Student: The target is a RelE/ParE family toxin of a type II toxin-antitoxin system from Bacteroidota: MRYKLIIQPEVFEDIQQGIDWYNSRQKGLGKRFFNAVQHEYKTLRVNPGFQVRYDEVKCLPVKKFPYMIHYYINEESKTVVIMGVINTYLNPSIWEKRTGKIN

The starting binder is this nanobody: EVQLLESGGGLVQPGGSLRLSCAASGRSSLLYNMGWFRQAPGKGREFVATIEGFDGNTYYGDSVKGRFTISRDNSKNTAYLQMNSLRAEDTAVYYCAATHVAADDPSDEGEYQYWGQGTQVTVSS

A model of the two together, with the target as the first chain:
Amino acid sequence: MRYKLIIQPEVFEDIQQGIDWYNSRQKGLGKRFFNAVQHEYKTLRVNPGFQVRYDEVKCLPVKKFPYMIHYYINEESKTVVIMGVINTYLNPSIWEKRTGKIN
Amino acid sequence: EVQLLESGGGLVQPGGSLRLSCAASGRSSLLYNMGWFRQAPGKGREFVATIEGFDGNTYYGDSVKGRFTISRDNSKNTAYLQMNSLRAEDTAVYYCAATHVAADDPSDEGEYQYWGQGTQVTVSS
Repeated sequence: MRYKLIIQPEVFEDIQQGIDWYNSRQKGLGKRFFNAVQHEYKTLRVNPGFQVRYDEVKCLPVKKFPYMIHYYINEESKTVVIMGVINTYLNPSIWEKRTGKIN
Repeated sequence: EVQLLESGGGLVQPGGSLRLSCAASGRSSLLYNMGWFRQAPGKGREFVATIEGFDGNTYYGDSVKGRFTISRDNSKNTAYLQMNSLRAEDTAVYYCAATHVAADDPSDEGEYQYWGQGTQVTVSS
């Protein structure tokens, strides 16, 4: 394990909303969505990329779902901070509010 | 936050059985791994067992394999540890542990975000 993940409280709401939405569309689809997010967490623990700027917010697509994981890397503590799991088409402004550094 | 509450510990004779429960409350519906570690007096924590929330995959420490069975009821956010053929060396405080992020190494206590206060299991004649 190279990086620890810290999940911001708002992210649990993001994930639950996604689970509920997909379950309303098809039984079991929320479980597949949650598994997809977990798969991307594994990638971030091993290879989250490179922090070019201290204030850079990075994104990782959730495979097969129109969601992005928003995160940044704290290199001093070897920590990846998950800031959002956000539908790319429905809530573009929500991640701007959370990061506070969107240009 | 998640709170974990263990129950089912106690005193049992060698060869006996106990069933531990770990009830999770709070944001427990998003827990991925739930499991147990144990700590005997004067020793470090030892991995006992863990179960994944979706695929039901289970992992056991070598010292308990074949004797202990972990299971999970996701509707109650509760994990169970059935301990059979108990031995004196099973005497320990058993801690429930859980995490929202799938454990890469389920035997590594550093993978787990939340911990219960423990329940004592004593195997004695």

Where do they meet?

Tutor: On a mostly helical face of the toxin. Numbering sequentially along each chain, the binder's CDR1 lies against target F12, I15, F34 and Q38, and CDR2 against K31, F34 and N35. CDR3 reaches the target's hydrophobic L5, I7, F12 and Y41, along with Q38 and R45. All structures and outcomes here are a model's predictions, plausible but untested by experiment.

Student: The first step is R27->M/F54->Q. What happens?

Tutor: Binder R27 rests on target F12, and F54 on target K31, F34 and N35. Predicted binding is reduced, and the variant has no reliable placement. Losing the aromatic ring may matter, though either mutation could be responsible. The start remains the running best.

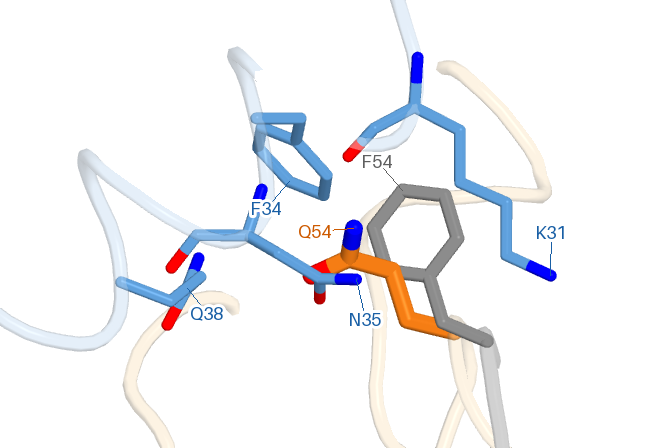
F54->Q overlaid on the earlier pose, with the old side chain gray, the new one orange, and target K31, F34, N35 and Q38 blue. Throughout, dashed lines are the polar contacts of just the one model drawn; the text follows the consensus of the predictions, so the two can differ.

Student: What about L30->I/F54->E?

Tutor: L30 touches target F12, I15 and F34, and F54 touches target K31, F34 and N35. Predicted binding is essentially unchanged, so the start stays. I30 keeps only target F12, and E54 only target K31. Attraction to that lysine might offset the lost packing.

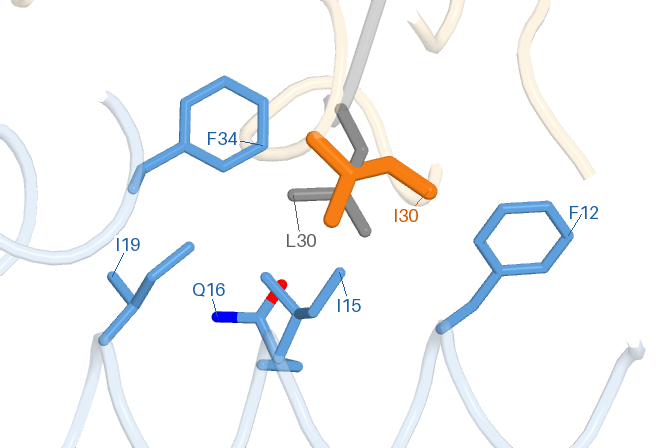
L30->I beside target F12, I15 and F34.

Student: And F54->W/A103->P?

Tutor: F54 covers target K31, F34 and N35, while A103 just grazes target R45. Predicted affinity increases, making this the running best. W54 trades target N35 for I19, and binder D55 gains a salt bridge to target K31. P103 still only grazes, so the larger ring's hydrophobic reach seems the likelier cause, though the mutations aren't separated.

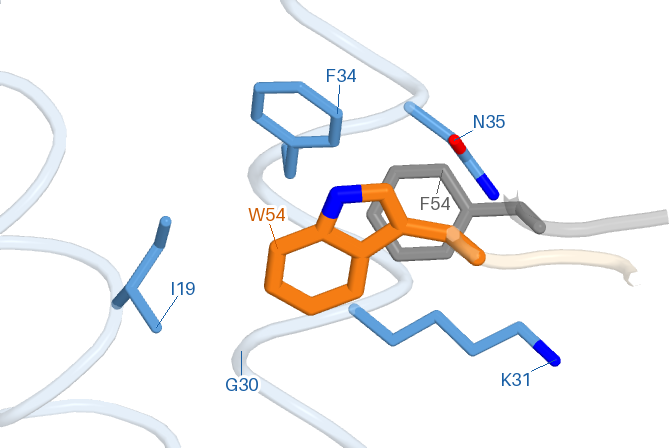
F54->W among target I19, K31, F34 and N35.

Student: From there, what does V101->I/A102->V do?

Tutor: V101 here touches target L5 and Y41, while A102 lies against target Q38 and hydrogen-bonds to it through the backbone. The variant is predicted to bind more tightly, and both mutations carry forward. I101 adds target I7; V102 adds packing against target K42 and a backbone bond to R45. Binder D104 also pairs with that arginine. Slightly larger nonpolar side chains probably fill this patch better.

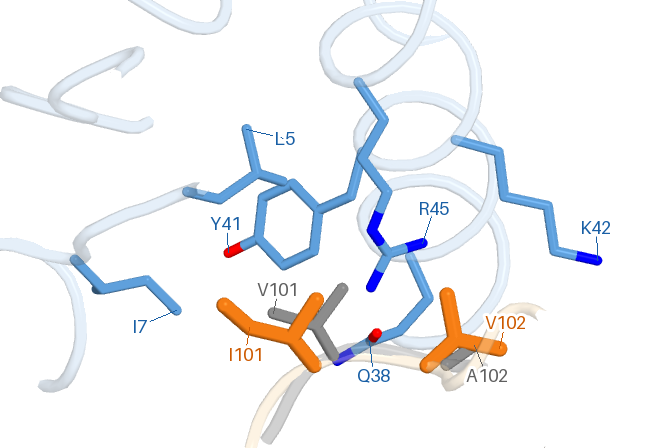
V101->I/A102->V with target L5, I7, Q38, Y41, K42 and R45.

Student: How does S28->A/H100->Y fare?

Tutor: S28 has no lasting target contact; H100 leans on target F12, with a backbone bond to Q38. Predicted affinity decreases, so neither is kept. The new residues show the same contact pattern, leaving the drop unexplained.

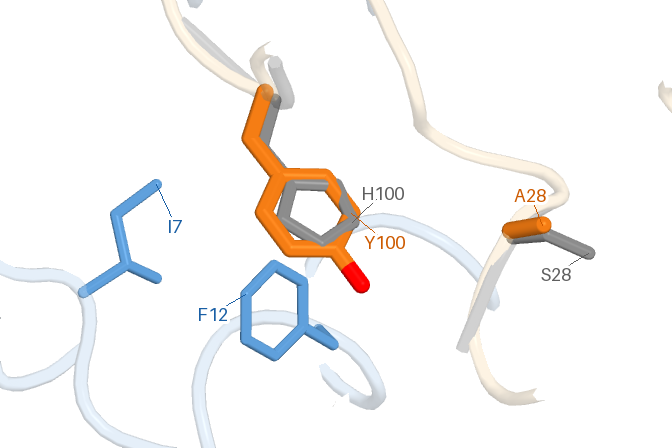
S28->A/H100->Y with target I7 and F12.

Student: What comes of Y32->D/D55->T?

Tutor: Y32 lies against target F34 and Q38; D55 forms a salt bridge with target K31 and a hydrogen bond with N35. Predicted affinity decreases sharply, with no dependable pose. Losing aromatic packing and a charge pair together is probably too costly.

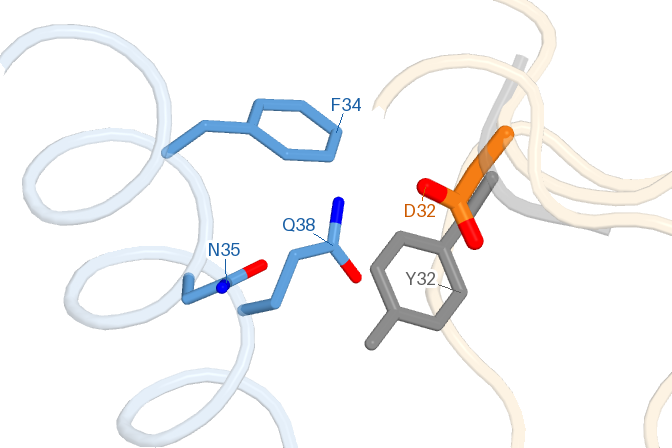
Y32->D near target F34, N35 and Q38.

Student: What about N33->E/H100->Y?

Tutor: N33 makes no consistent contact, and H100 meets target F12 and Q38. Predicted binding is greatly reduced. Y100 keeps those partners and E33 finds none, but three links disappear: binder W54 to target K31 through the backbone, D55 to target N35, and D104 to target R45. Replacing the asparagine may unsettle the loops.

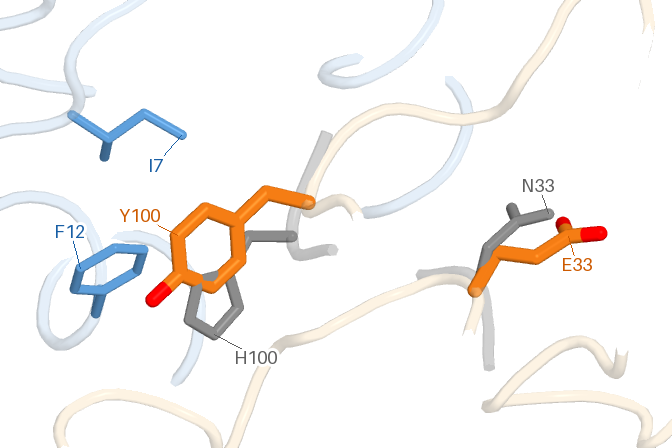
N33->E/H100->Y with target I7 and F12.

Student: And R27->V/H100->Y?

Tutor: Both old residues touch target F12. This variant is predicted to bind more weakly, so the running best stands. Both replacements keep that contact, and Y100 also reaches target I7 and I15, but binder V102 loses its backbone bond to target R45. The extra packing may come at the cost of shifting CDR3.

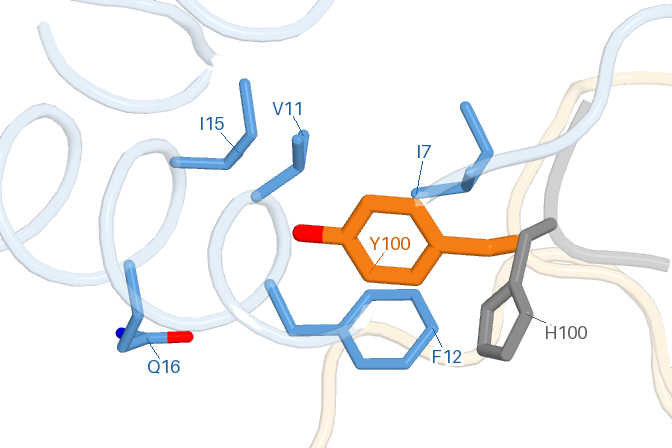
H100->Y among target I7, F12 and I15.

Student: What does L30->A/I101->V do?

Tutor: L30 covers target F12, I15 and F34, and I101 covers target L5, I7 and Y41. Predicted binding is much reduced, and the placement becomes uncertain. Trimming both likely weakens two hydrophobic anchors at once.

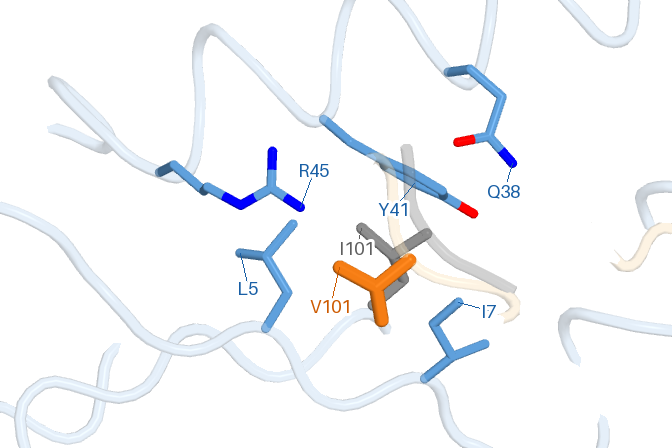
I101->V overlaid on the earlier pose, near target L5, I7 and Y41.

Student: And G53->L/H100->Y?

Tutor: G53 has no stable target contact, and H100 meets target F12 and Q38. Predicted binding is greatly improved, giving a new running best. The contacts don't explain it: L53 gains no partner and Y100 keeps the same two. Since H100->Y also appears in three losing steps, L53 may be helping, perhaps by steadying CDR2, but neither mutation appears alone.

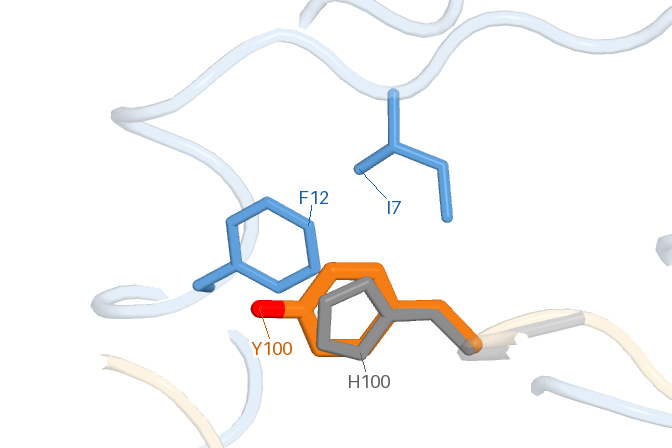
H100->Y beside target I7 and F12.

Student: On that design, what about Y32->A/W54->Y?

Tutor: Y32 touches target F34 and Q38; W54 covers target I19, K31 and F34, with a backbone bond to K31. Predicted affinity decreases steeply. A32 loses target Q38, Y54 loses target I19 and the backbone bond, and binder V102 leaves target K42. The smaller side chains probably cover too little surface.

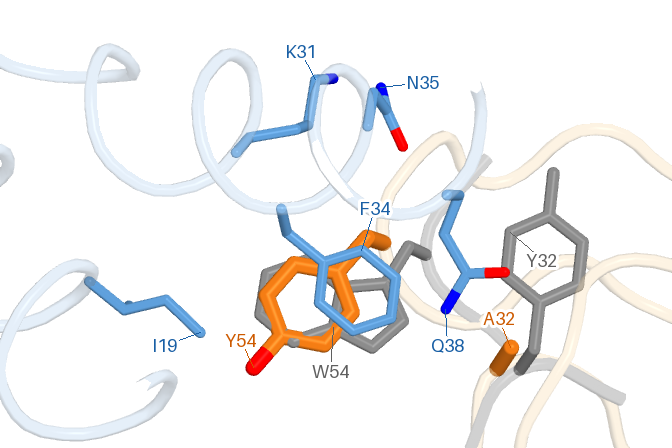
Y32->A/W54->Y with target I19, K31, F34 and Q38.

Student: And W54->F/V102->A?

Tutor: W54 has those same partners, and V102 rests against target Q38 and K42. Restoring the starting residues greatly reduces predicted binding. F54 loses target I19 and the bond to K31; A102 keeps its backbone bonds but loses its packing. That suggests side-chain bulk matters beyond those bonds.

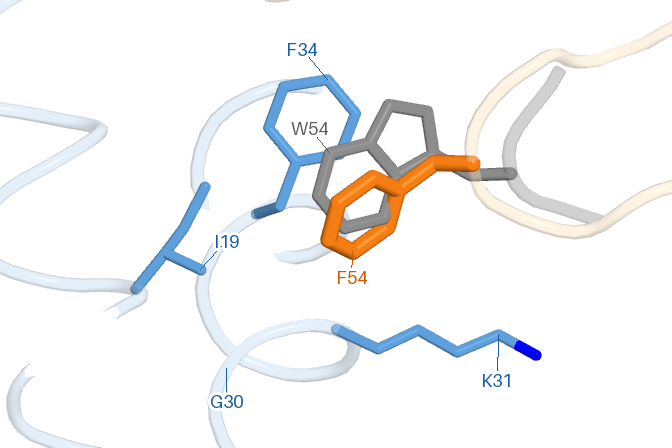
W54->F near target I19, K31 and F34.

Student: What if the pair is N33->L/W54->F?

Tutor: N33 has no regular partner, while W54 spans target I19, K31 and F34. The variant is predicted to bind far more weakly. F54 touches all three but lacks the backbone bond, and L33 stays unengaged. Merely reaching target I19 seems insufficient, though L33 could also be disturbing the loops.

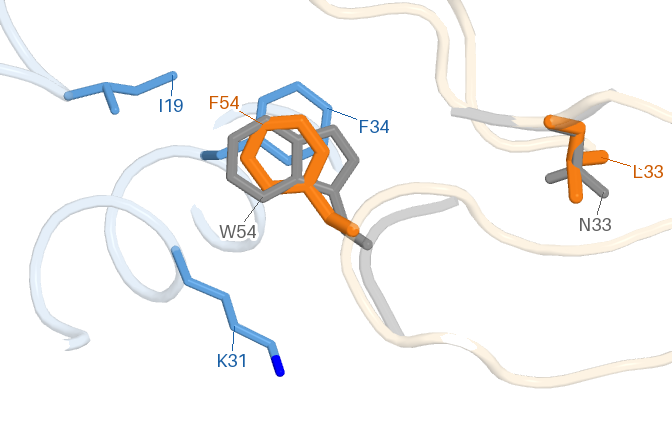
N33->L/W54->F with target I19, K31 and F34.

Student: How about L30->V/D104->W?

Tutor: L30 touches target F12, I15 and F34, and D104 now forms salt bridges with target R2 and R45. Predicted affinity decreases greatly. V30 no longer reaches target F34, and W104 touches target V46 instead of the arginines. Binder E111 picks up target R45, apparently without making up the loss.

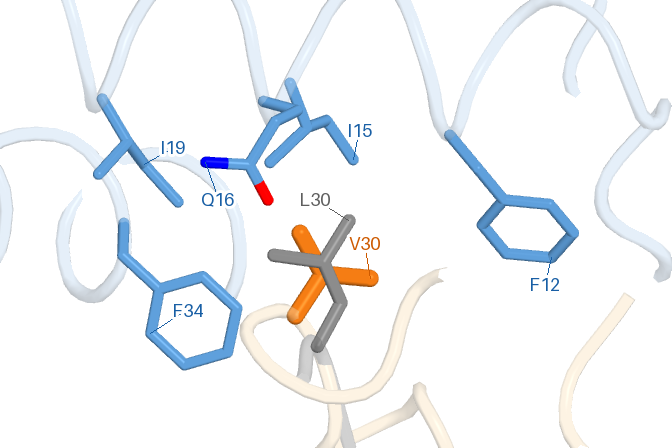
L30->V beside target F12, I15 and F34.

Student: And R27->G/L30->F?

Tutor: Both old residues touch target F12, with L30 also reaching target I15 and F34. Predicted binding is strongly reduced. G27 loses contact, while F30 meets target F12 and Q16. The ring may fit poorly where leucine sits.

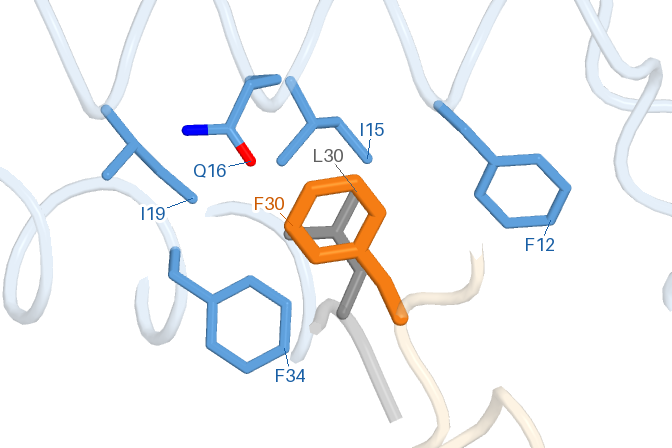
L30->F among target F12, I15, Q16 and F34.

Student: What does L31->H/D104->L do?

Tutor: Binder L31 only brushes target F34, while D104 pairs with target R2 and R45. There is a large decrease in predicted affinity, and no trustworthy pose. Leucine cannot form those salt bridges, a plausible cause, though H31 may contribute.

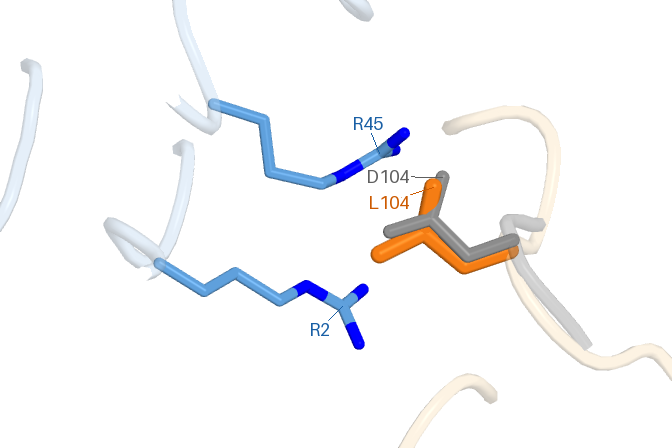
D104->L overlaid on the earlier pose, beside target R2 and R45.

Student: And Y100->S/E111->Q?

Tutor: Y100 meets target F12 and Q38, and E111 forms a salt bridge with target R2. Predicted binding is greatly reduced. S100 keeps both partners, but Q111 hardly reaches the arginine. The lost charge and serine's smaller surface may both count.

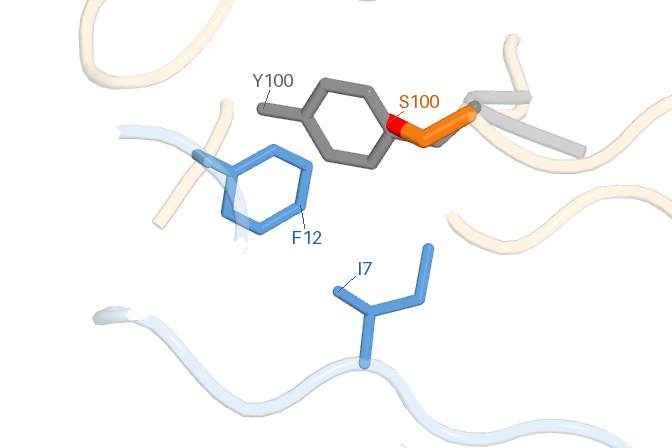
Y100->S near target I7 and F12.

Student: What about W54->S/D55->E?

Tutor: W54 covers target I19, K31 and F34, and D55 pairs with that lysine. This variant is predicted to bind much more weakly. S54 keeps the backbone bond but packs only against target F34; E55 exchanges the salt bridge for a hydrogen bond to target N35. Serine probably covers too little, and the longer acid may be poorly positioned.

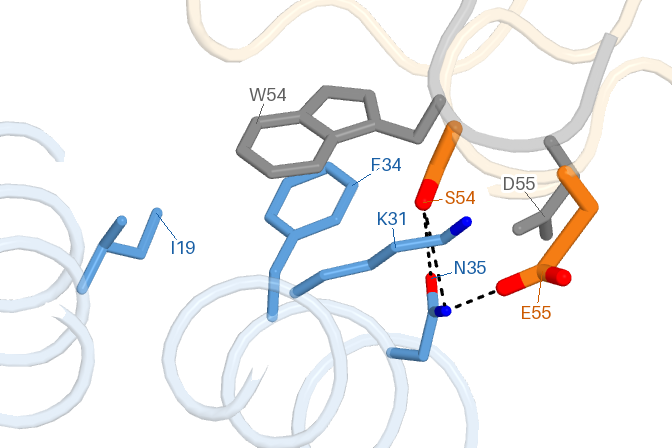
W54->S/D55->E with target I19, K31, F34 and N35.

Student: And Y32->W/I101->V?

Tutor: Y32 touches target F34 and Q38, and I101 touches target L5, I7 and Y41. Predicted affinity decreases sharply. All those contacts persist and W32 adds target N35, so they offer no clear explanation; the fit may simply be less snug.

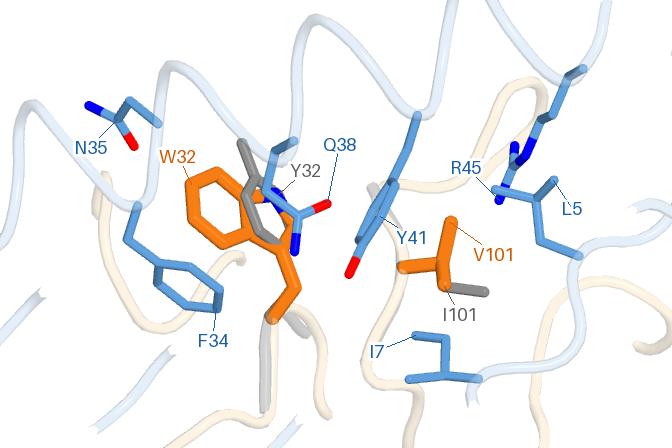
Y32->W/I101->V with target L5, I7, F34, N35, Q38 and Y41.

Student: Which design is best overall?

Tutor: The one carrying G53->L/F54->W/H100->Y/V101->I/A102->V/A103->P. It has a confidently modelled interface and is predicted to bind far more tightly than the start: EVQLLESGGGLVQPGGSLRLSCAASGRSSLLYNMGWFRQAPGKGREFVATIELWDGNTYYGDSVKGRFTISRDNSKNTAYLQMNSLRAEDTAVYYCAATYIVPDDPSDEGEYQYWGQGTQVTVSS

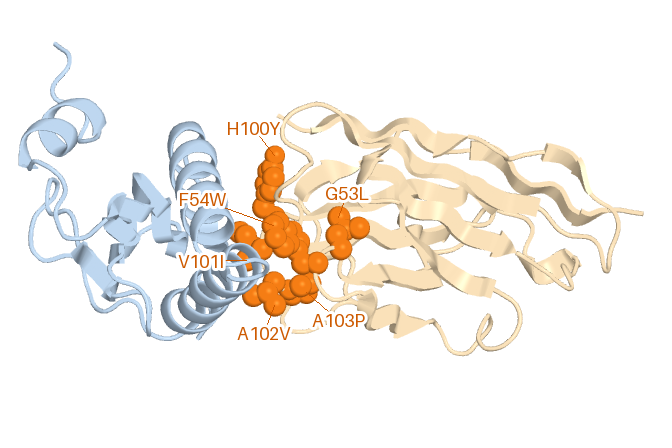
The final complex, with the target pale blue, the binder pale orange and side chains that differ from the start as orange spheres.

Student: So what does this target want from a binder?

Tutor: The predictions favor closely fitted hydrophobic side chains bordered by acids, though paired mutations leave individual contributions uncertain. In CDR1, that means leucine at 30 against target F12, I15 and F34, tyrosine at 32 against target F34 and Q38, and R27 retained over target F12. In CDR2, it means tryptophan at 54 across target I19, K31 and F34. In CDR3, isoleucine at 101 suits target L5, I7 and Y41, while valine at 102 adds packing alongside backbone bonds to target Q38 and R45. Binder L53 and Y100 are favored together.

Around that core, binder D55, D104 and E111 complement the target's K31, R45 and R2. The predictions disfavor removing those charges, shrinking the hydrophobic anchors, or enlarging binder positions 30 and 32. Replacing binder N33 also looks risky, even though it has no lasting contact with the target.